# Side-chain replacements in a nanobody against a DUF2158 protein

The target is a DUF2158 domain-containing protein from Methylobacteriaceae, and the sequence used here may be one domain of it.

Target sequence: MKSPGYTVEEVAAGQFVVRVGSEVAGYISEDGEHPGIWVNEDPNGRLMGRSATREQGAEFLAAWFGAKDET

Starting nanobody (VHH) sequence: EVQLVESGGGLVQPGRSLTLSCAASGFSVSSYVMGWYRQAPGKQRELVAAIHGEMTGYADSVKGRFTISRDNAKNSIYLQMNSLRPEDTALYYCALIAFVYPGGIHVLRFYWGQGTQVTVSS

This is the structural model for those sequences.
Amino acid sequence: MKSPGYTVEEVAAGQFVVRVGSEVAGYISEDGEHPGIWVNEDPNGRLMGRSATREQGAEFLAAWFGAKDET
Amino acid sequence: EVQLVESGGGLVQPGRSLTLSCAASGFSVSSYVMGWYRQAPGKQRELVAAIHGEMTGYADSVKGRFTISRDNAKNSIYLQMNSLRPEDTALYYCALIAFVYPGGIHVLRFYWGQGTQVTVSS
């Protein structure tokens, strides 16, 4: 069973894509109304939550995405 | 040396509530993604809820009924289960979902407790 890591790539100013292997696990952007707060979205663009750091958001998105495949 | 000990399971009637607890040792629950899984007989283990920092996520089947929380001082996580249904019957596992970095790539590792049984029946 493979559990690939994740990557975070800035695809536009302040907009990041989180991938597990080659698959998109979600998106991260800074909240325009609350600087320093990060908006985390699933691959379909649905809000998953807000995080105090980009790293916490990326870890959550990757873990949630990867955990759904764990059996 | 990672240890996860679940407790709080039991037999309850439909519509009632239970609170599951998971006491962790060997790591800080505040530093990692923590979650609850469940496995009913003959079914695959499924992710129920997860927490990291202030972020939480829930399976669609439990949204609005279950709440995950964390107490950093007690190094524990909890699952408040309200409006229980017979289909919530399962062995519930606390999980540490950790990323480790061998060779400069992030690799996902799961650590599990032994589980606590929840049975919802009249």

The site centres on the target helix running from Gln56 to Lys68, together with neighbouring strands and loops near both ends of the chain. Numbering is sequential along each chain and follows no antibody scheme. Nothing here is measured at the bench: all structures and effects on binding are computed.

Each mutant carries one replacement in the binder and is compared with the template, the best design up to that point.

## Along the target helix

The first mutant changes isoleucine 97 to glutamate in CDR3. Following this replacement, the binder is predicted to bind about as strongly as before. Ile97 rests against target Ala63, whereas Glu97 only grazes it, and binder Leu108 picks up a contact with target Ser3. The packing at position 97 seems either dispensable or offset by that gain. The template keeps isoleucine.

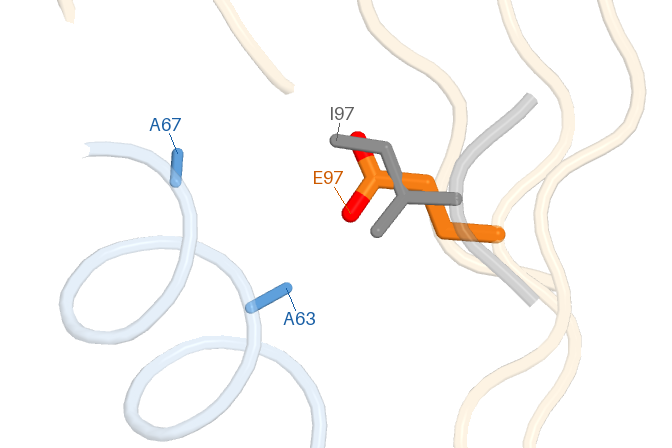
Isoleucine 97 to glutamate, with the old side chain in gray, the new one in orange, and target Ala63 and Ala67 in blue. The close-ups each come from a single predicted structure, whose polar contacts are dashed; a bond that most other predictions lack is treated as absent in the text.

Changing alanine 50 to tryptophan in CDR2 makes the binder stick far less tightly in the prediction. Ala50 sits against target Phe60 and Trp64. The mutant cannot be placed on the target with confidence, so its contacts are unknown. A likely explanation is that these aromatic rings leave room for a methyl group but not for a bulky indole. Alanine stays.

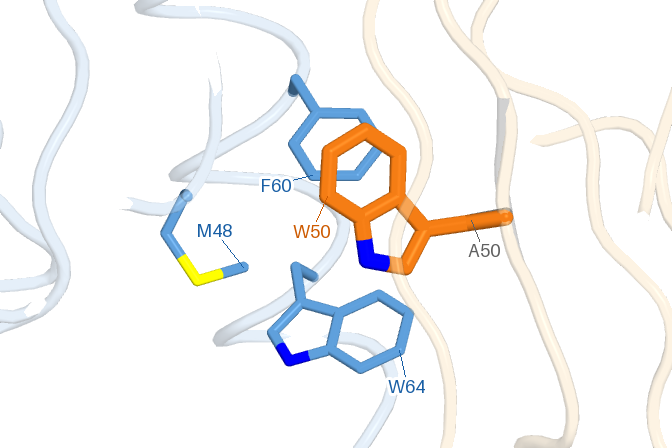
Alanine 50 to tryptophan, with the mutant laid onto the template's pose beside target Met48, Phe60 and Trp64.

If CDR3 is edited by changing phenylalanine 110 to isoleucine, the binder is expected to bind more strongly. Both side chains lie against target Ala67 and Glu70, so the visible gains are nearby: binder Ile97 now reaches target Ala67, and binder Leu108 reaches target Ser3. The smaller, branched side chain may let the loop settle closer to the helix. This mutant becomes the template.

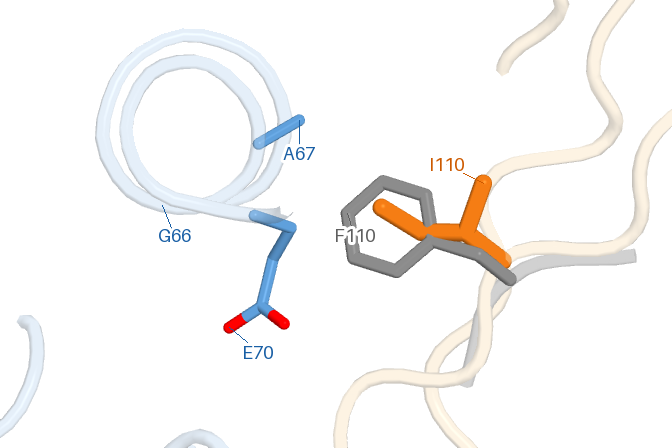
Phenylalanine 110 to isoleucine, beside target Gly66, Ala67 and Glu70.

## The flanks of the helix

Following the replacement of methionine 55 with aspartate in CDR2, predicted binding is far weaker. Met55 spreads across target Asn40, Met48, Gly49, Ser51 and Phe60, where the strands meet the helix. Asp55 keeps part of that packing and forms hydrogen bonds to target Asn40 and the backbone of Gly49 and Arg50. However, the binder shifts on the target, and its His52 loses a hydrogen bond to target Glu59. The new bonds probably fail to repay the cost of partly burying a charge. The template is unchanged.

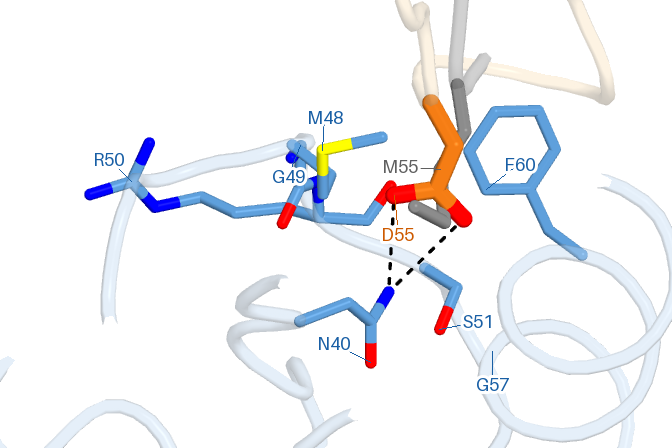
Methionine 55 to aspartate, among target Asn40, Met48, Gly49, Arg50, Ser51 and Phe60.

Put simply, changing phenylalanine 99 to valine in CDR3 makes the modelled binder stick less tightly. Phe99 bridges target Tyr6 and the helix residues Ala62 and Ala63. Val99 touches target Tyr6 and Glu59 but leaves the alanines, and the backbone hydrogen bond between binder His106 and target Gly5 disappears. Valine appears too small to fill the space the ring occupies, and it is not carried forward.

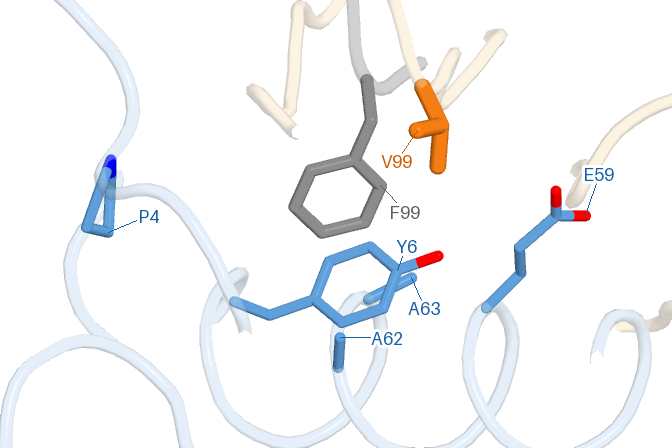
Phenylalanine 99 to valine, with target Tyr6, Glu59, Ala62 and Ala63.

If glutamate 54 is changed to arginine in CDR2, the binder is predicted to bind about as strongly. Glu54 only brushes target Arg50, and Arg54 is similarly peripheral to target Ile37 and Arg50. Reversing a charge near an arginine might seem costly, but water probably screens so loose an encounter. The template keeps glutamate.

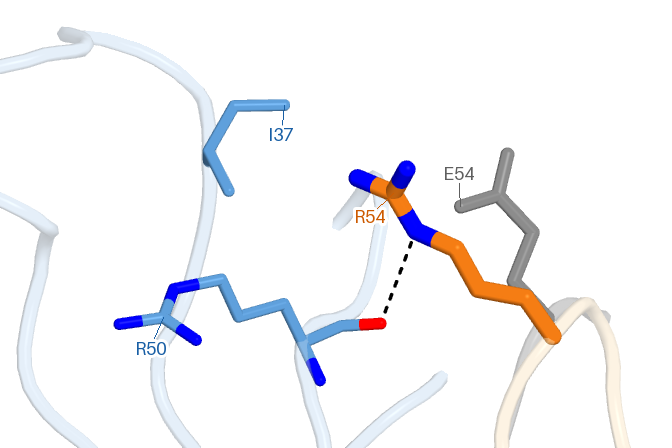
Glutamate 54 to arginine, near target Ile37 and Arg50.

Following the change of glycine 53 to serine, computed binding is about as strong as before. Either residue makes only glancing contact with target Gln56. Elsewhere, binder Met55 gains target Gly57 while binder Leu108 loses target Ser3. The loop seems to have room for a small side chain here without profiting from it, and glycine remains.

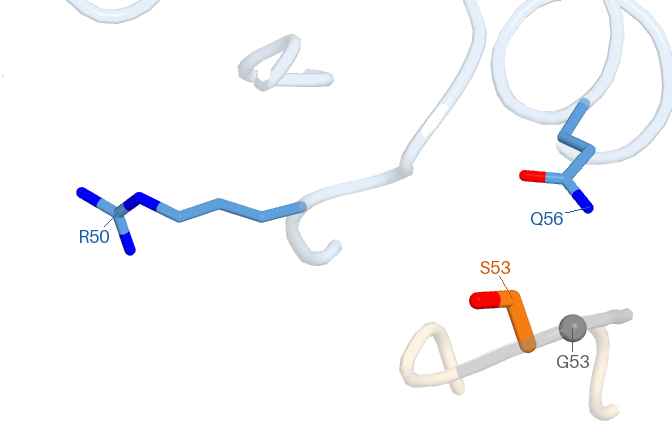
Glycine 53 to serine, near target Arg50 and Gln56.

Changing phenylalanine 99 to methionine is predicted to make the binder stick less tightly. Met99 keeps target Ala62, gives up Tyr6 and Ala63, and turns toward Gly5 and Val20, forming a backbone hydrogen bond with Gly5. The surrounding bonds rearrange: binder Tyr101 pairs with the backbone of target Ser3, while binder Tyr37 loses its bond to the backbone of target Ala67. Hydrophobic character alone seems insufficient, suggesting that the shape of the ring matters. Phe99 is retained.

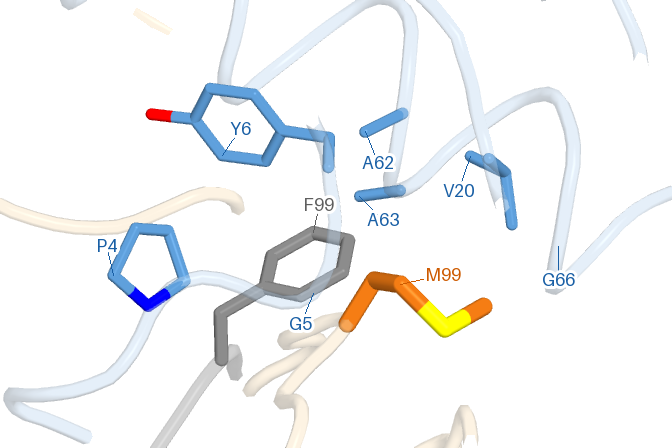
Phenylalanine 99 to methionine, with target Gly5, Tyr6, Val20, Ala62 and Ala63.

If methionine 55 is changed to asparagine, the binder is expected to bind about as strongly as the template. Asn55 packs less widely, keeping target Gly49 and Phe60, but hydrogen-bonds to target Asn40 and the backbone of Arg50. Binder Thr56 gains a backbone bond with target Met48, while binder His52 lets go of target Gln56 and Glu59. Asparagine is close to aspartate in shape, so the contrast between them points to charge as aspartate's problem. Neutral hydrogen bonds can apparently stand in for some packing. The template keeps methionine.

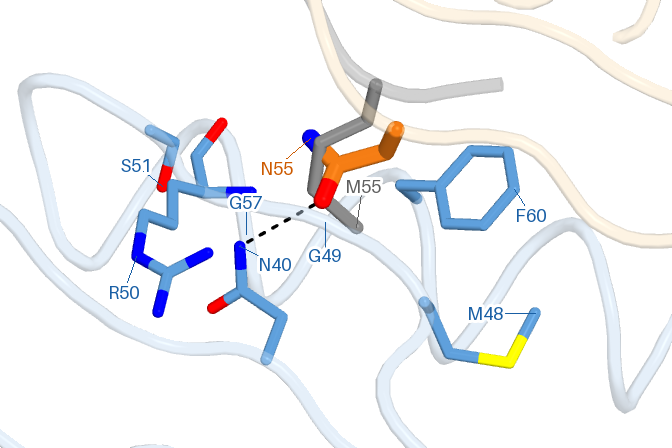
Methionine 55 to asparagine, among target Asn40, Met48, Gly49, Arg50 and Phe60.

## The helix face around target Ala63 and Ala67

Following the change of valine 33 to methionine in CDR1, the binder is predicted to bind more weakly. Val33 rests on target Phe60 and Ala63, and Met33 extends to Trp64 as well. Binder Asp60 also gains a salt bridge with target Arg46. Against this, binder His52, Met55 and Ile97 lose their packing on target Gln56, Met48 and Ala63, respectively. The longer side chain may wedge its neighbours away from the surface. Valine stays.

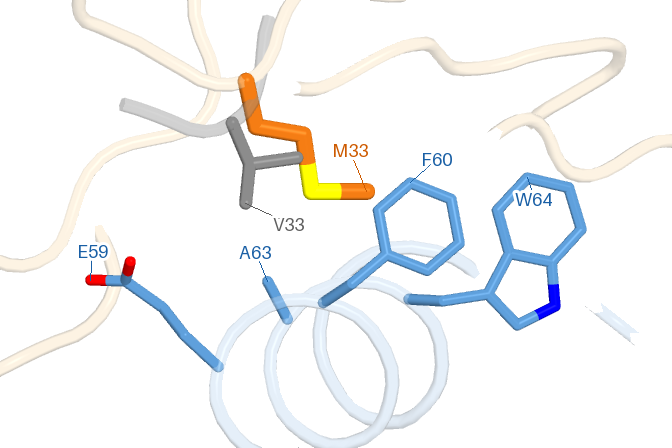
Valine 33 to methionine, facing target Glu59, Phe60, Ala63 and Trp64.

Put simply, changing leucine 108 to isoleucine in CDR3 loosens the binder's predicted hold. Leu108 spans target Ser3, Ala67 and Glu70, whereas Ile108 lies only against Gly66. The two side chains are isomers, so the loss probably reflects shape, with branching next to the backbone limiting the reach across this surface. The template keeps leucine.

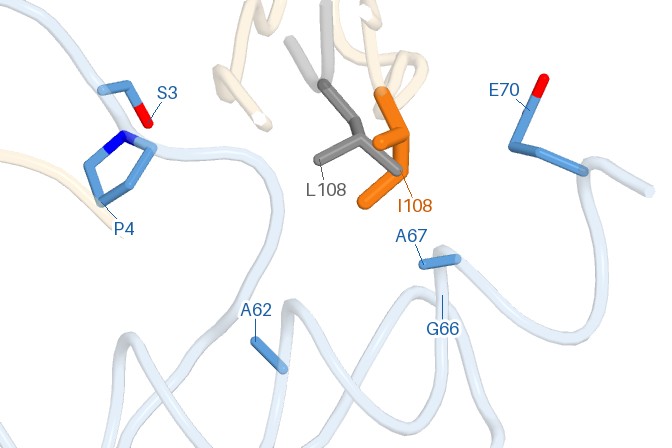
Leucine 108 to isoleucine, with target Ser3, Gly66, Ala67 and Glu70.

If phenylalanine 99 is changed to lysine, the binder is expected to bind less strongly. The ring's packing against target Tyr6, Ala62 and Ala63 is lost, and Lys99 finds no consistent partner on the target. Its charged tip presumably prefers water to this nonpolar patch. Like valine and methionine, it fails to reproduce the aromatic bridge, and it is set aside.

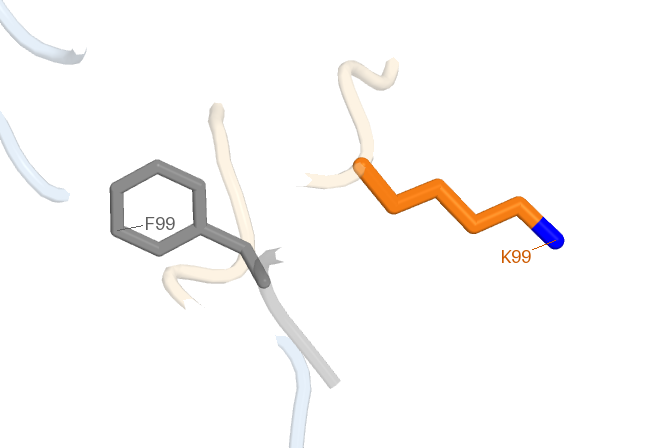
Phenylalanine 99 to lysine, with the old binder laid onto the new pose and no target residue close enough to be drawn.

## CDR2 around target Gln56 and Phe60

Following the change of histidine 52 to tyrosine, the binder is predicted to bind more strongly. His52 lies against target Gln56 and Phe60 and hydrogen-bonds to Glu59. Tyr52 gives up that bond and packs along all of these residues. Nearby, binder Met55 gains target Gly57 and binder Thr56 pairs with the backbone of target Met48, although CDR3 loses some contact with the target's N-terminal loop. The larger ring probably covers the start of the helix better. This mutant becomes the template.

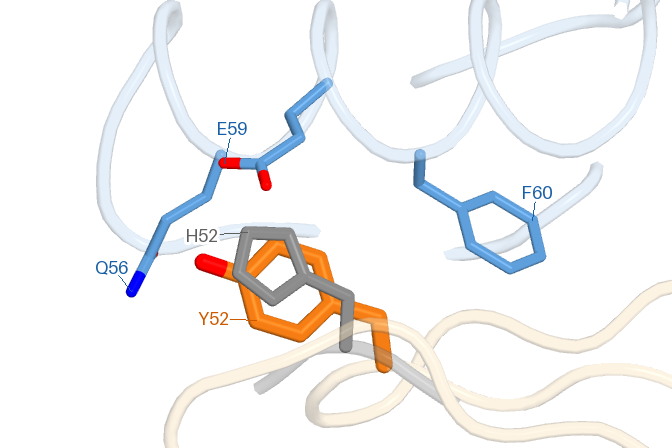
Histidine 52 to tyrosine, against target Gln56, Glu59 and Phe60.

Changing tyrosine 52 to glycine makes the modelled binder stick less tightly. Packing across target Gln56, Glu59 and Phe60 shrinks to a faint touch on Phe60, and the backbone bond between binder Thr56 and target Met48 goes too. Removing the ring uncovers the helix and may also make CDR2 more flexible. Tyrosine stays.

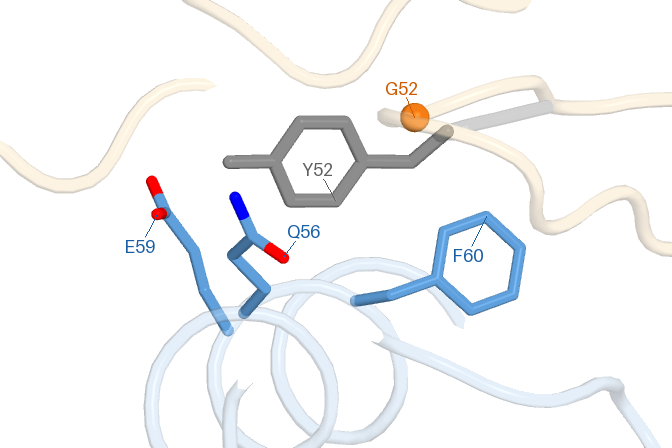
Tyrosine 52 to glycine, beside target Gln56, Glu59 and Phe60.

If tyrosine 52 is changed to phenylalanine, the binder is predicted to bind about as strongly. Phe52 covers the same target residues, Gln56, Glu59 and Phe60. Because this replacement removes only the hydroxyl, it suggests that the six-membered ring supplies the benefit. The template keeps tyrosine.

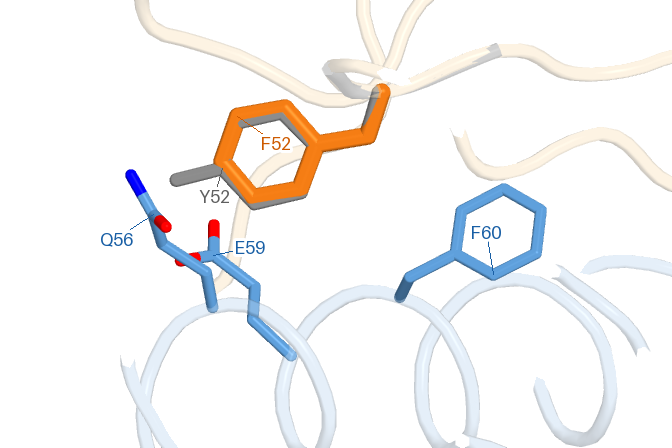
Tyrosine 52 to phenylalanine, against target Gln56, Glu59 and Phe60.

Following the change of methionine 55 to leucine, computed binding is weaker. Leu55 keeps target Asn40, Gly49, Ser51 and Phe60 and adds Arg50, but loses Met48, Gln56 and Gly57. Binder Thr56 also loses its backbone bond to target Met48. Branched leucine seems unable to thread between strand and helix as methionine does, and it lacks the side-chain hydrogen bonds with which asparagine may compensate. Methionine remains.

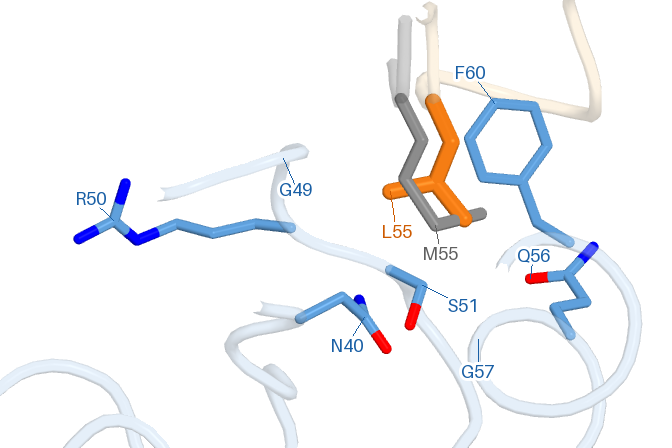
Methionine 55 to leucine, among target Asn40, Gly49, Arg50, Ser51, Gln56, Gly57 and Phe60.

## CDR3 at the target's N-terminal loop

Put simply, changing histidine 106 to methionine is predicted to make the binder stick more tightly. In the current template, His106 only leans on target Gly5. Met106 keeps that contact, adds target Tyr6, and restores the backbone hydrogen bond with Gly5 seen in earlier templates. A flexible nonpolar side chain may fit against the tyrosine ring while letting the backbones align. This mutant becomes the template.

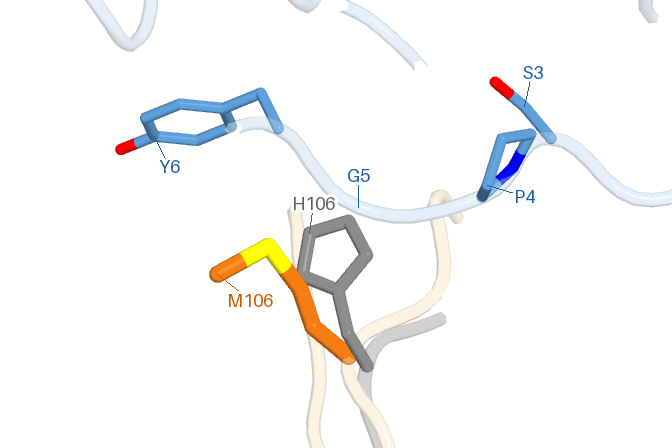
Histidine 106 to methionine, beside target Ser3, Pro4, Gly5 and Tyr6.

If valine 107 is changed to glutamate, the binder is expected to bind about as strongly as before. Val107 hardly reaches target Ser3, and Glu107 only skims Lys2, Ser3 and Gly5. No salt bridge forms with the target lysine, perhaps because this edge is exposed and mobile. The template keeps valine.

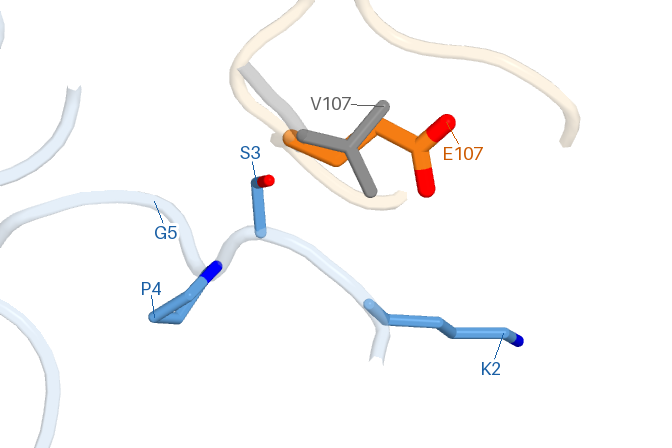
Valine 107 to glutamate, near target Lys2, Ser3, Pro4 and Gly5.

## The whole interface

The best design carries three replacements: phenylalanine 110 to isoleucine, histidine 52 to tyrosine and histidine 106 to methionine. It is predicted to bind far better than the starting nanobody, and its interface is modelled with confidence.

Final sequence: EVQLVESGGGLVQPGRSLTLSCAASGFSVSSYVMGWYRQAPGKQRELVAAIYGEMTGYADSVKGRFTISRDNAKNSIYLQMNSLRPEDTALYYCALIAFVYPGGIMVLRIYWGQGTQVTVSS

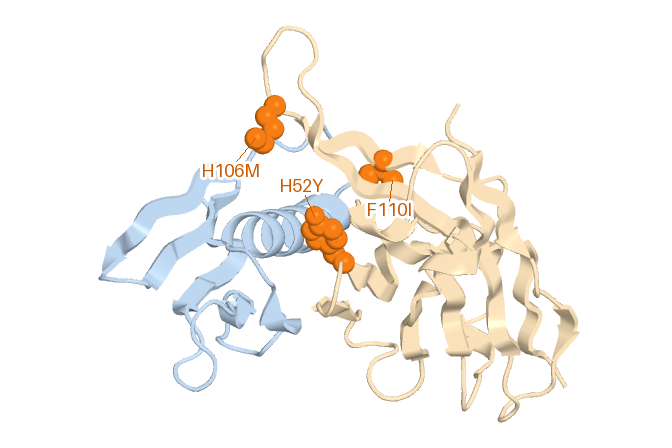
The final complex, with the target in pale blue, the binder in pale orange, and the side chains that differ from the start as orange spheres.

The predictions favor a binder that covers the target helix with closely fitted, mostly nonpolar side chains. Binder position 52 does best with tyrosine or phenylalanine over target Gln56, Glu59 and Phe60, and position 99 with phenylalanine between target Tyr6 and the helix alanines. Small residues suit binder positions 33 and 50, which face target Phe60. Around target Ala67, leucine is preferred at binder position 108 and isoleucine at 110. The binder's framework residues Tyr37 and Leu47 also contact this end of the helix, though neither is varied here.

On the flanks, the predictions favor methionine at binder position 106, and methionine or neutral asparagine at 55, accompanied by backbone hydrogen bonds to target Gly5 and Met48. Binder positions 53, 54, 97 and 107 each tolerate the one replacement tried. The changes the predictions argue against are added bulk at 33 and especially 50, leucine and especially aspartate at 55, isoleucine at 108, and loss of the aromatic ring at 52 or 99.